Interviewer: The target is thioredoxin from Nonlabens: MSKFGELINTEKPVLLSFFTEWNEESQSMQDILKNVAATLGDQAKVIKINVDKNVELSNALRIKTLPTFILYKSGEMMWRQSGIQDGNALVTLLQQYS

The starting nanobody, numbered sequentially along its chain, is: QVQLVESGGGLVQAGGSLRLSCAASGFTFPINTVRWYRQAPGKEREWVAAITIGGGSTYYADSVKGRFTISRDNAKNTVYLQMNSLKPEDTAVYYCNVNVQLSPFEDEDYWGQGTQVTVSA

The two are predicted to dock like this:
């Protein structure tokens, strides 16, 4: 199983957040994502993926604009959306899959 | 047919103000976030501001914080960008962008054609 496959192959939901260090729009989500992770604790994982360091994965997932969020559960993509998201919306979404 | 129409651009002196509009129509899928980008000649398109439709939260690039305000009128399906204290560096074509959720696994970006903002010294 690939390193990515191991990352997403869990029963708890995993939210991936795609970003780059140079993309201000995706950087605006950092504090929000920290708060989302803190709120959910053990119920979910929130993982940031640097697109510049993960080019092949990002191309395979067709990451176009940033930020892009993808929710996985048990190795399956359950939801994706590009653009800034409200923190409370992300908490509610992840709770639905917990 | 999905359409985004920007308007409100023009020529203005430094220190002046403009209000841009982004009118959205033809969407049959939920819109989550509306964003403003801009592109100056010879430069990459850059993000300016965003508003979430559900929560109404607003976000701004550092270069425009305190000068620009994004807002919405959901009844008119329109998002505004109030630009105050304009600088020559704000000269660009301004684009609105929406991302829509076509299915749980698929989303799509839509772009307007842009509106020119020119700020003279």
């Amino acid at each position: 199983m690939s390193k990515f496959g191991e990352l997403i192959n869990t029963e708890k939901p995993v939210l991936l957040s795609f970003f780059t260090e140079w993309n201000e729009e995706s950087q605006s989500m950092q504090d929000i994502l920290k708060n989302v992770a803190a709120t959910l604790g053990d119920q979910a994982k929130v993982i940031k993926i640097n697109v510049d360091k993960n080019v092949e994965l990002s191309n395979a997932l067709r990451i176009k604009t940033l930020p892009t969020f993808i929710l996985y559960k048990s190795g399956e993509m359950m939801w994706r959306q590009s653009g800034i998201q409200d923190g409370n919306a992300l908490v509610t979404l992840l709770q639905q899959y917990s | 047919q999905v359409q985004l129409v920007e308007s409100g651009g023009g020529l203005v002196q430094a220190g002046g103000s403009l209000r841009l509009s982004c009118a959205a129509s033809g969407f049959t899928f939920p819109i989550n976030t509306v964003r403003w980008y801009r592109q100056a000649p010879g430069k990459e398109r850059e993000w300016v501001a965003a508003i979430t439709i559900g929560g109404g939260s607003t976000y701004y690039a550092d270069s425009v914080k305190g000068r620009f305000t994004i807002s919405r009128d959901n009844a008119k399906n329109t998002v505004y960008l109030q630009m105050n204290s304009l600088k020559p560096e704000d000269t660009a074509v301004y684009y609105c962008n929406v991302n829509v959720q076509l299915s749980p696994f698929e989303d799509e970006d839509y772009w307007g054609q842009g509106t020119q903002v020119t700020v003279s010294a």

Designer: Every structure and outcome here is a computed prediction, untested by experiment.

Interviewer: Suppose the binder gets Asn32Leu, Pro104Ile and Asp109Glu. What happens to binding?

Designer: Predicted binding increases, and this mutant becomes the parent sequence. In CDR3, Ile104 keeps proline's backbone hydrogen bond with target Arg80. Leu32 in CDR1 and Glu109 in CDR3 give up hydrogen bonds to target Gln85 and Thr65, respectively. Elsewhere, binder Thr33 and Ala50 settle against target Ile84 as binder Trp47 leaves it. These exchanges don't clearly explain the gain.

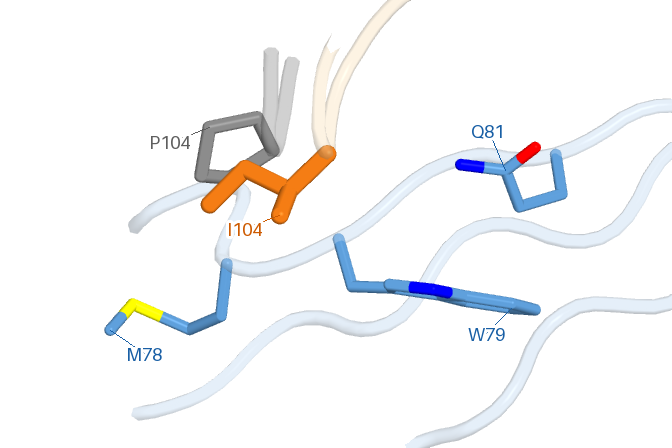
Pro104Ile near target Met78, Trp79 and Gln81, with the old side chain gray, the new one orange and target residues blue. Only one of the repeated predictions is pictured each time, with dashes for its possible hydrogen bonds; the description keeps to bonds found in a majority of the models.

Interviewer: What do Ala50Tyr and Thr52Ser mean for binding?

Designer: Decline, and the predicted drop is steep. In the parent sequence, both CDR2 residues lie against target Ile84, and Thr52 hydrogen-bonds to target Asp86. The mutant cannot be placed reliably on the target. Serine retains a hydroxyl, so I suspect tyrosine's bulk, though neither mutation is tested alone.

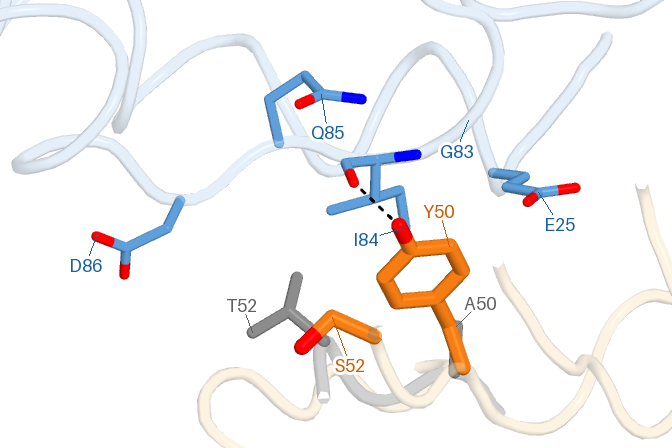
Ala50Tyr and Thr52Ser beside target Ile84, Gln85 and Asp86.

Interviewer: Will Arg35Asn, Ser57Tyr and Tyr59Gln let the binder engage more strongly?

Designer: No, far less strongly in the prediction, with no dependable bound arrangement. CDR1's Arg35 normally forms a salt bridge with target Glu25, which neutral asparagine cannot do. In CDR2, Ser57 hydrogen-bonds to target Asp86, while Tyr59 covers target Ser28, Met29, Ile32 and Ile84. Glutamine seems a poor substitute for a ring on that largely hydrophobic patch.

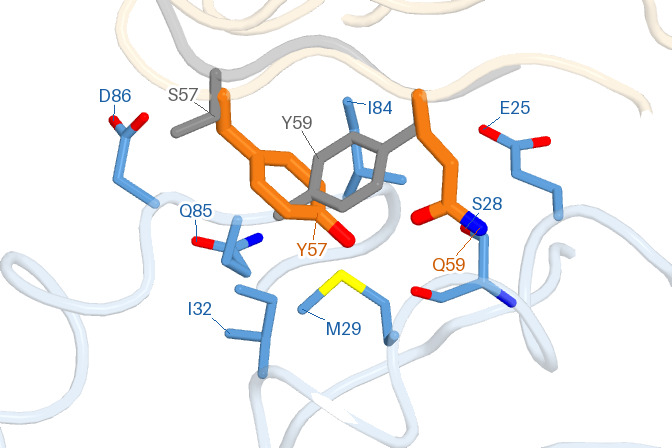
Tyr59Gln and Ser57Tyr overlaid on the parent sequence's pose, near target Met29, Ile32, Ile84 and Asp86.

Interviewer: Is binding diminished with Leu32Phe and Phe105Ala?

Designer: Yes, modelled binding is greatly diminished. Phe32 makes fuller contact with target Gln81 than leucine does. In CDR3, however, Phe105 rests against target Met77, Met78 and Trp79, whereas alanine only grazes target Met77 and Arg80. Losing that aromatic surface probably outweighs anything gained in CDR1.

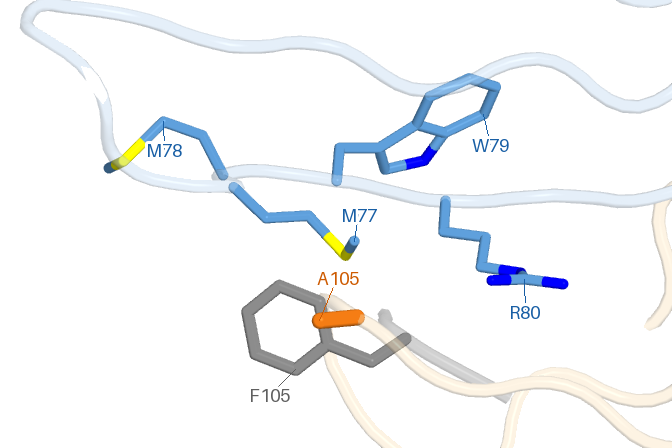
Phe105Ala beside target Met77, Met78, Trp79 and Arg80.

Interviewer: Do Leu32Thr and Thr33Arg disrupt association with the target?

Designer: Yes, association is predicted to be badly disrupted. Thr32 loses leucine's faint touch on target Gln81. Arg33 keeps contact with target Ile84 and adds hydrogen bonds to target Gln85 and the Ser82 backbone, but binder Asn99 loses its own bond to that backbone. Arginine may be displacing a neighbor and bringing charge into a tight space, so added contacts need not help.

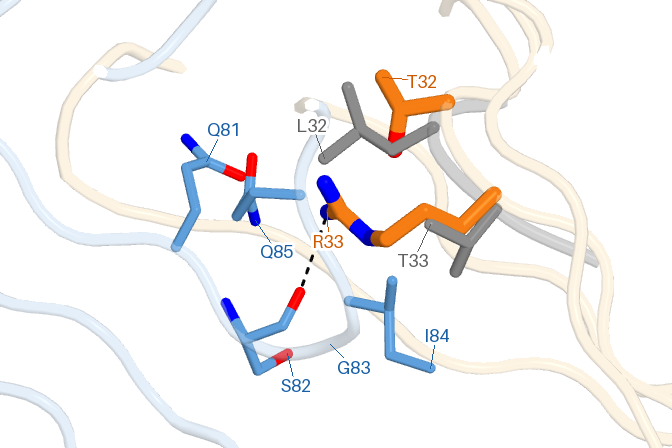
Thr33Arg and Leu32Thr along the target stretch from Gln81 to Gln85.

Interviewer: How would you rate Arg35Tyr with Gly55Arg?

Designer: Most likely very harmful, going by a prediction that yields no convincing complex. Tyrosine cannot reproduce Arg35's salt bridge to target Glu25. CDR2's Gly55 bonds through its backbone to target Asp86, and arginine might restrict that loop's shape, but the new contacts are unknown.

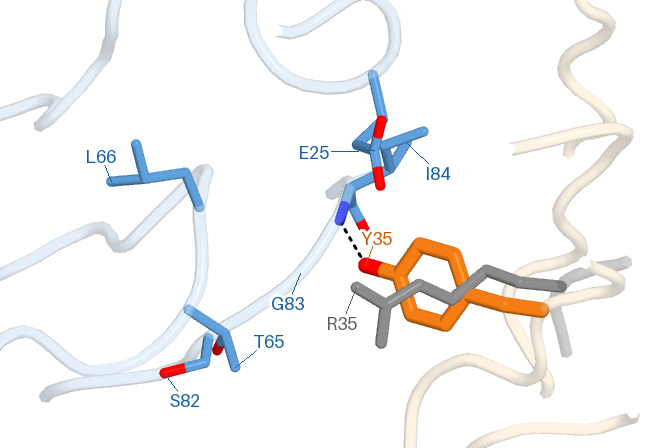
Arg35Tyr among target Glu25, Thr65, Leu66 and Ile84.

Interviewer: What happens to binding with Ser57Asn, Asn99Ser and Glu106Gln?

Designer: Computed binding decreases sharply. Asn57 still hydrogen-bonds to target Asp86 but lacks serine's backbone bond and close fit. In CDR3, the shorter Ser99 loses the bond to target Ser82, while Gln106 stays as peripheral as glutamate. Binder Thr33, Ala50 and Thr52 all lose their packing against target Ile84, suggesting that the center of the interface loosens.

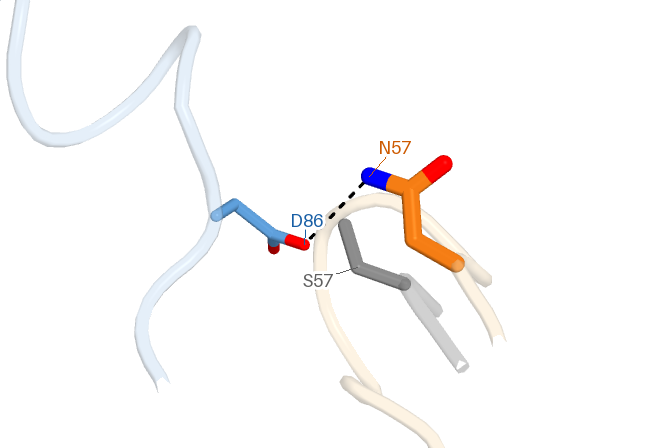
Ser57Asn next to target Asp86.

Interviewer: How would you sum up the effect of Ala50Leu, Tyr59Arg and Asn99Gln?

Designer: A large predicted decline, with no trustworthy placement of the binder. Leucine adds bulk where alanine meets target Ile84, arginine puts charge where tyrosine covers target Met29 and Ile32, and glutamine lengthens the side chain that bonds to target Ser82. Any of these could spoil the fit.

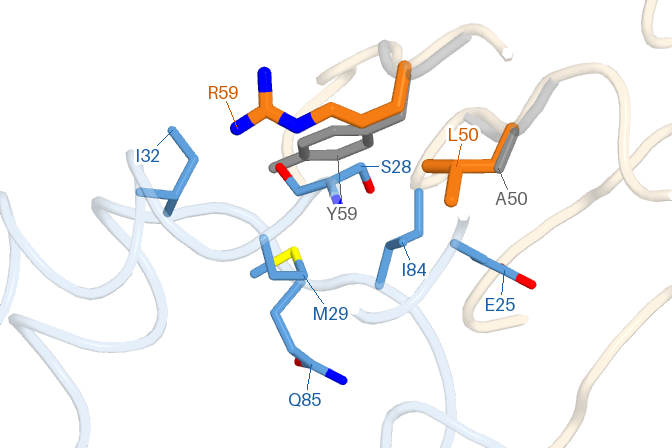
Tyr59Arg and Ala50Leu superimposed on the parent sequence's pose, near target Met29, Ile32 and Ile84.

Interviewer: Will Thr33Ser, Gly55Arg and Asp107Glu make the binder hold on more strongly?

Designer: No, it is expected to hold much less strongly. Ser33 only brushes target Ile84, although Arg55 keeps the backbone bond to target Asp86. In CDR3, Asp107 bonds to both the side chain and backbone of target Ser82, while the longer glutamate drops the backbone bond and reaches target Thr65. Binder Ile104 also loses its backbone pairing with target Arg80, so the loop may sit less well.

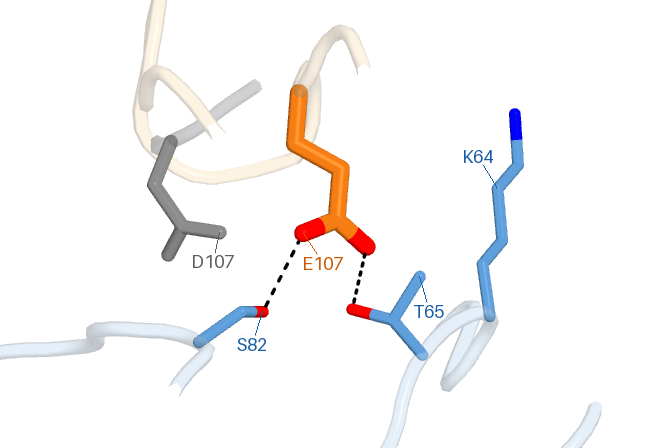
Asp107Glu near target Lys64, Thr65 and Ser82, with the old binder laid onto the new pose.

Interviewer: Is binding diminished in the Thr33Ser and Asn99Leu mutant?

Designer: No, predicted binding is greatly enhanced, and this becomes the parent sequence. Ser33 preserves contact with target Ile84. Leu99 trades asparagine's hydrogen bond to the target's Ser82 backbone for packing against Thr65 and Ser82, and binder Gln101 takes over that bond. Leucine plausibly fills the space better while a neighbor satisfies the polar group, though the two mutations' contributions aren't separated.

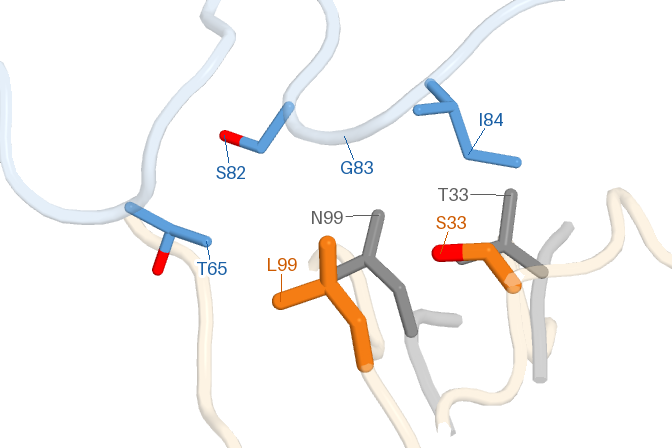
Asn99Leu and Thr33Ser beside target Thr65, Ser82, Gly83 and Ile84.

Interviewer: Do Leu32Gln, Thr52Met and Ser57Asn disrupt association?

Designer: Yes, severely, according to the prediction. Position 32 shifts from target Gln81 to a hydrogen bond with the target's Ile84 backbone. But Met52 lacks threonine's hydroxyl for bonding to target Asp86, and the binder's backbone bonds from positions 55 and 57 to that aspartate also vanish. Thinning this network probably costs more than the new bond returns.

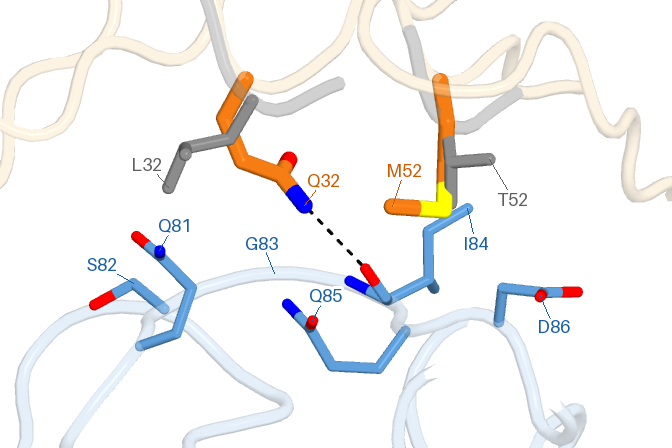
Leu32Gln and Thr52Met along the target stretch from Gln81 to Asp86.

Interviewer: How do Ser33Asp, Ile53Val and Gln101Glu rate?

Designer: Very harmful to predicted binding, and no reliable pose emerges. In the parent sequence, Ser33 touches target Ile84, Gln101 bonds to the target's Ser82 backbone, and CDR2's Ile53 makes no lasting contact. The new carboxylates may be costly to bury, and charged glutamate cannot donate a side-chain hydrogen bond as glutamine can.

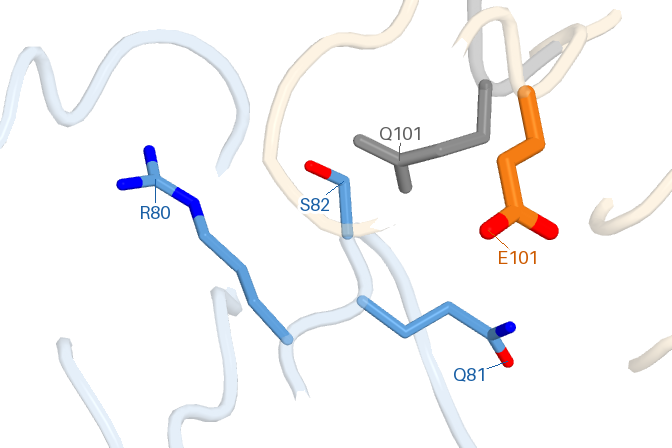
Gln101Glu overlaid on the parent sequence's pose, beside target Arg80, Gln81 and Ser82.

Interviewer: If Arg35His, Gly55Phe and Glu109Gly go in, what happens to binding?

Designer: Modelled binding decreases. His35 offers target Glu25 a hydrogen bond in place of the salt bridge. Phe55 retains the backbone bond to target Asp86 and adds packing there and on target Ala89, while Gly109 loses a marginal contact with target Thr65. Histidine is mostly neutral, so the lost charge pairing is a plausible cause.

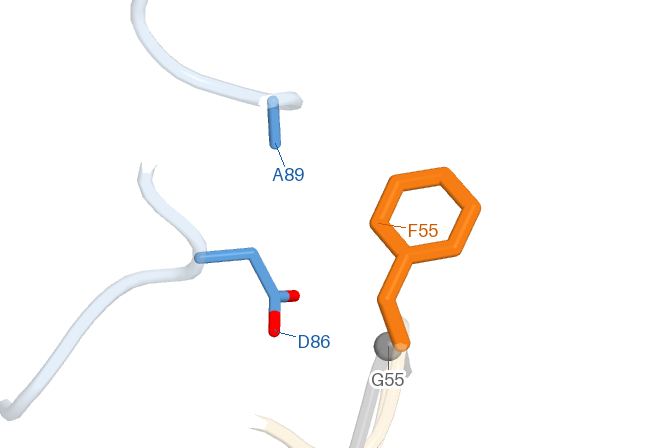
Gly55Phe beside target Asp86 and Ala89.

Interviewer: Briefly, what is the consequence of Ser57Arg, Thr58Arg and Leu102Lys?

Designer: A steep decline in computed binding. Arg57 keeps the backbone bond to target Asp86 but loses the one from serine's hydroxyl, and forms no salt bridge despite its charge. Binder positions 58 in CDR2 and 102 in CDR3 have no stable target contact before or after. A short, well-placed donor seems to suit this aspartate better than nearby positive charge.

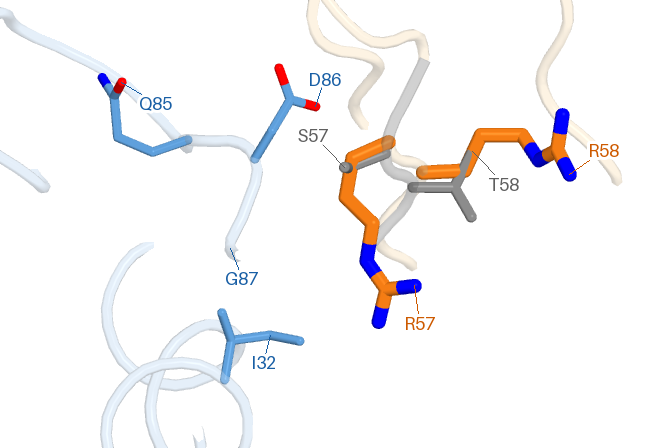
Ser57Arg and Thr58Arg near target Ile32, Gln85, Asp86 and Gly87.

Interviewer: Will Ala50Leu, Thr52Ile and Gly55Ala let the binder engage more strongly?

Designer: No, predicted engagement is far weaker. Leu50 and Ile52 still meet target Ile84, but the hydrogen bonds to target Asp86 from Thr52's hydroxyl and the binder backbone at 55 and 57 disappear, leaving Ala55 simply resting against it. Isoleucine is branched like threonine, yet hydrophobic contact apparently cannot replace this polar network.

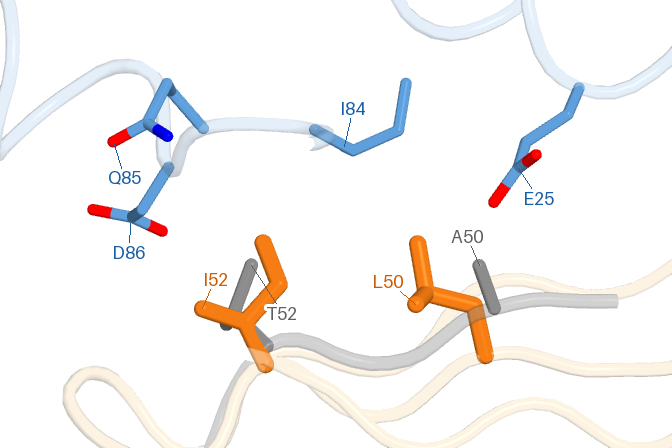
Thr52Ile and Ala50Leu near target Glu25, Ile84, Gln85 and Asp86.

Interviewer: Is binding diminished with Ser33Lys and Tyr59Asp?

Designer: Yes, it is expected to be greatly diminished, and the mutant's position on the target is uncertain. Lysine puts a long, charged chain where serine fits against target Ile84. Aspartate removes the ring covering target Met29 and Ile32, along with tyrosine's bond to the target's Gln85 backbone. Both charges seem ill suited to these nonpolar surfaces.

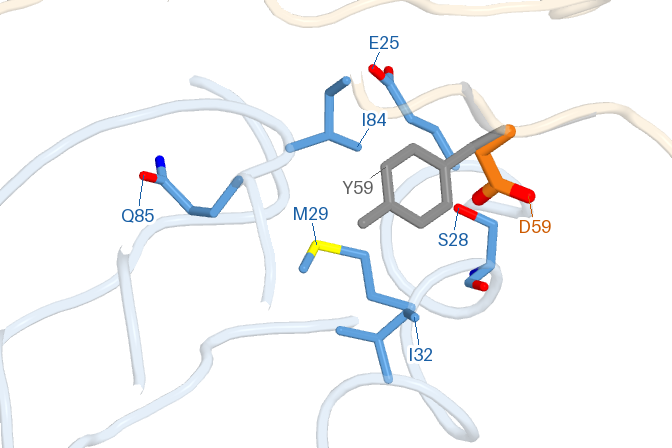
Tyr59Asp superimposed on the parent sequence's pose, near target Met29, Ile32, Ile84 and Gln85.

Interviewer: Which design comes out best overall?

Designer: The one carrying Asn32Leu, Thr33Ser, Asn99Leu, Pro104Ile and Asp109Glu, which is predicted to bind far better than the start: QVQLVESGGGLVQAGGSLRLSCAASGFTFPILSVRWYRQAPGKEREWVAAITIGGGSTYYADSVKGRFTISRDNAKNTVYLQMNSLKPEDTAVYYCNVLVQLSIFEDEEYWGQGTQVTVSA

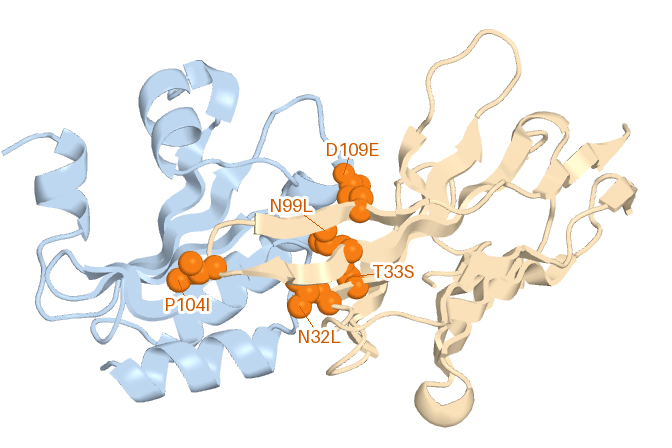
The final complex, with the target pale blue, the binder pale orange and side chains that differ from the start as orange spheres.

Interviewer: What does this target want from a binder?

Designer: The predictions favor a close fit along target Arg80 to Asp86. That means small binder residues, Ser33 and Ala50, against target Ile84, with Thr52, Gly55 and Ser57 offering hydroxyl and backbone hydrogen bonds to target Asp86. Around target Ser82, they favor a hydrophobic Leu99 with polar Gln101 and Asp107. On the flanks, the binder's positive Arg35 pairs with target Glu25, aromatic Tyr59 covers target Met29 and Ile32, and hydrophobic Ile104 and Phe105 lie against target Met77 and Arg80.

Because the mutations come in groups, each single preference is an inference. Still, the predictions argue against bulk or charge at binder position 33, enlarging 50, neutralizing 35, removing the rings at 59 or 105, and trading away the hydrogen bonds to target Asp86.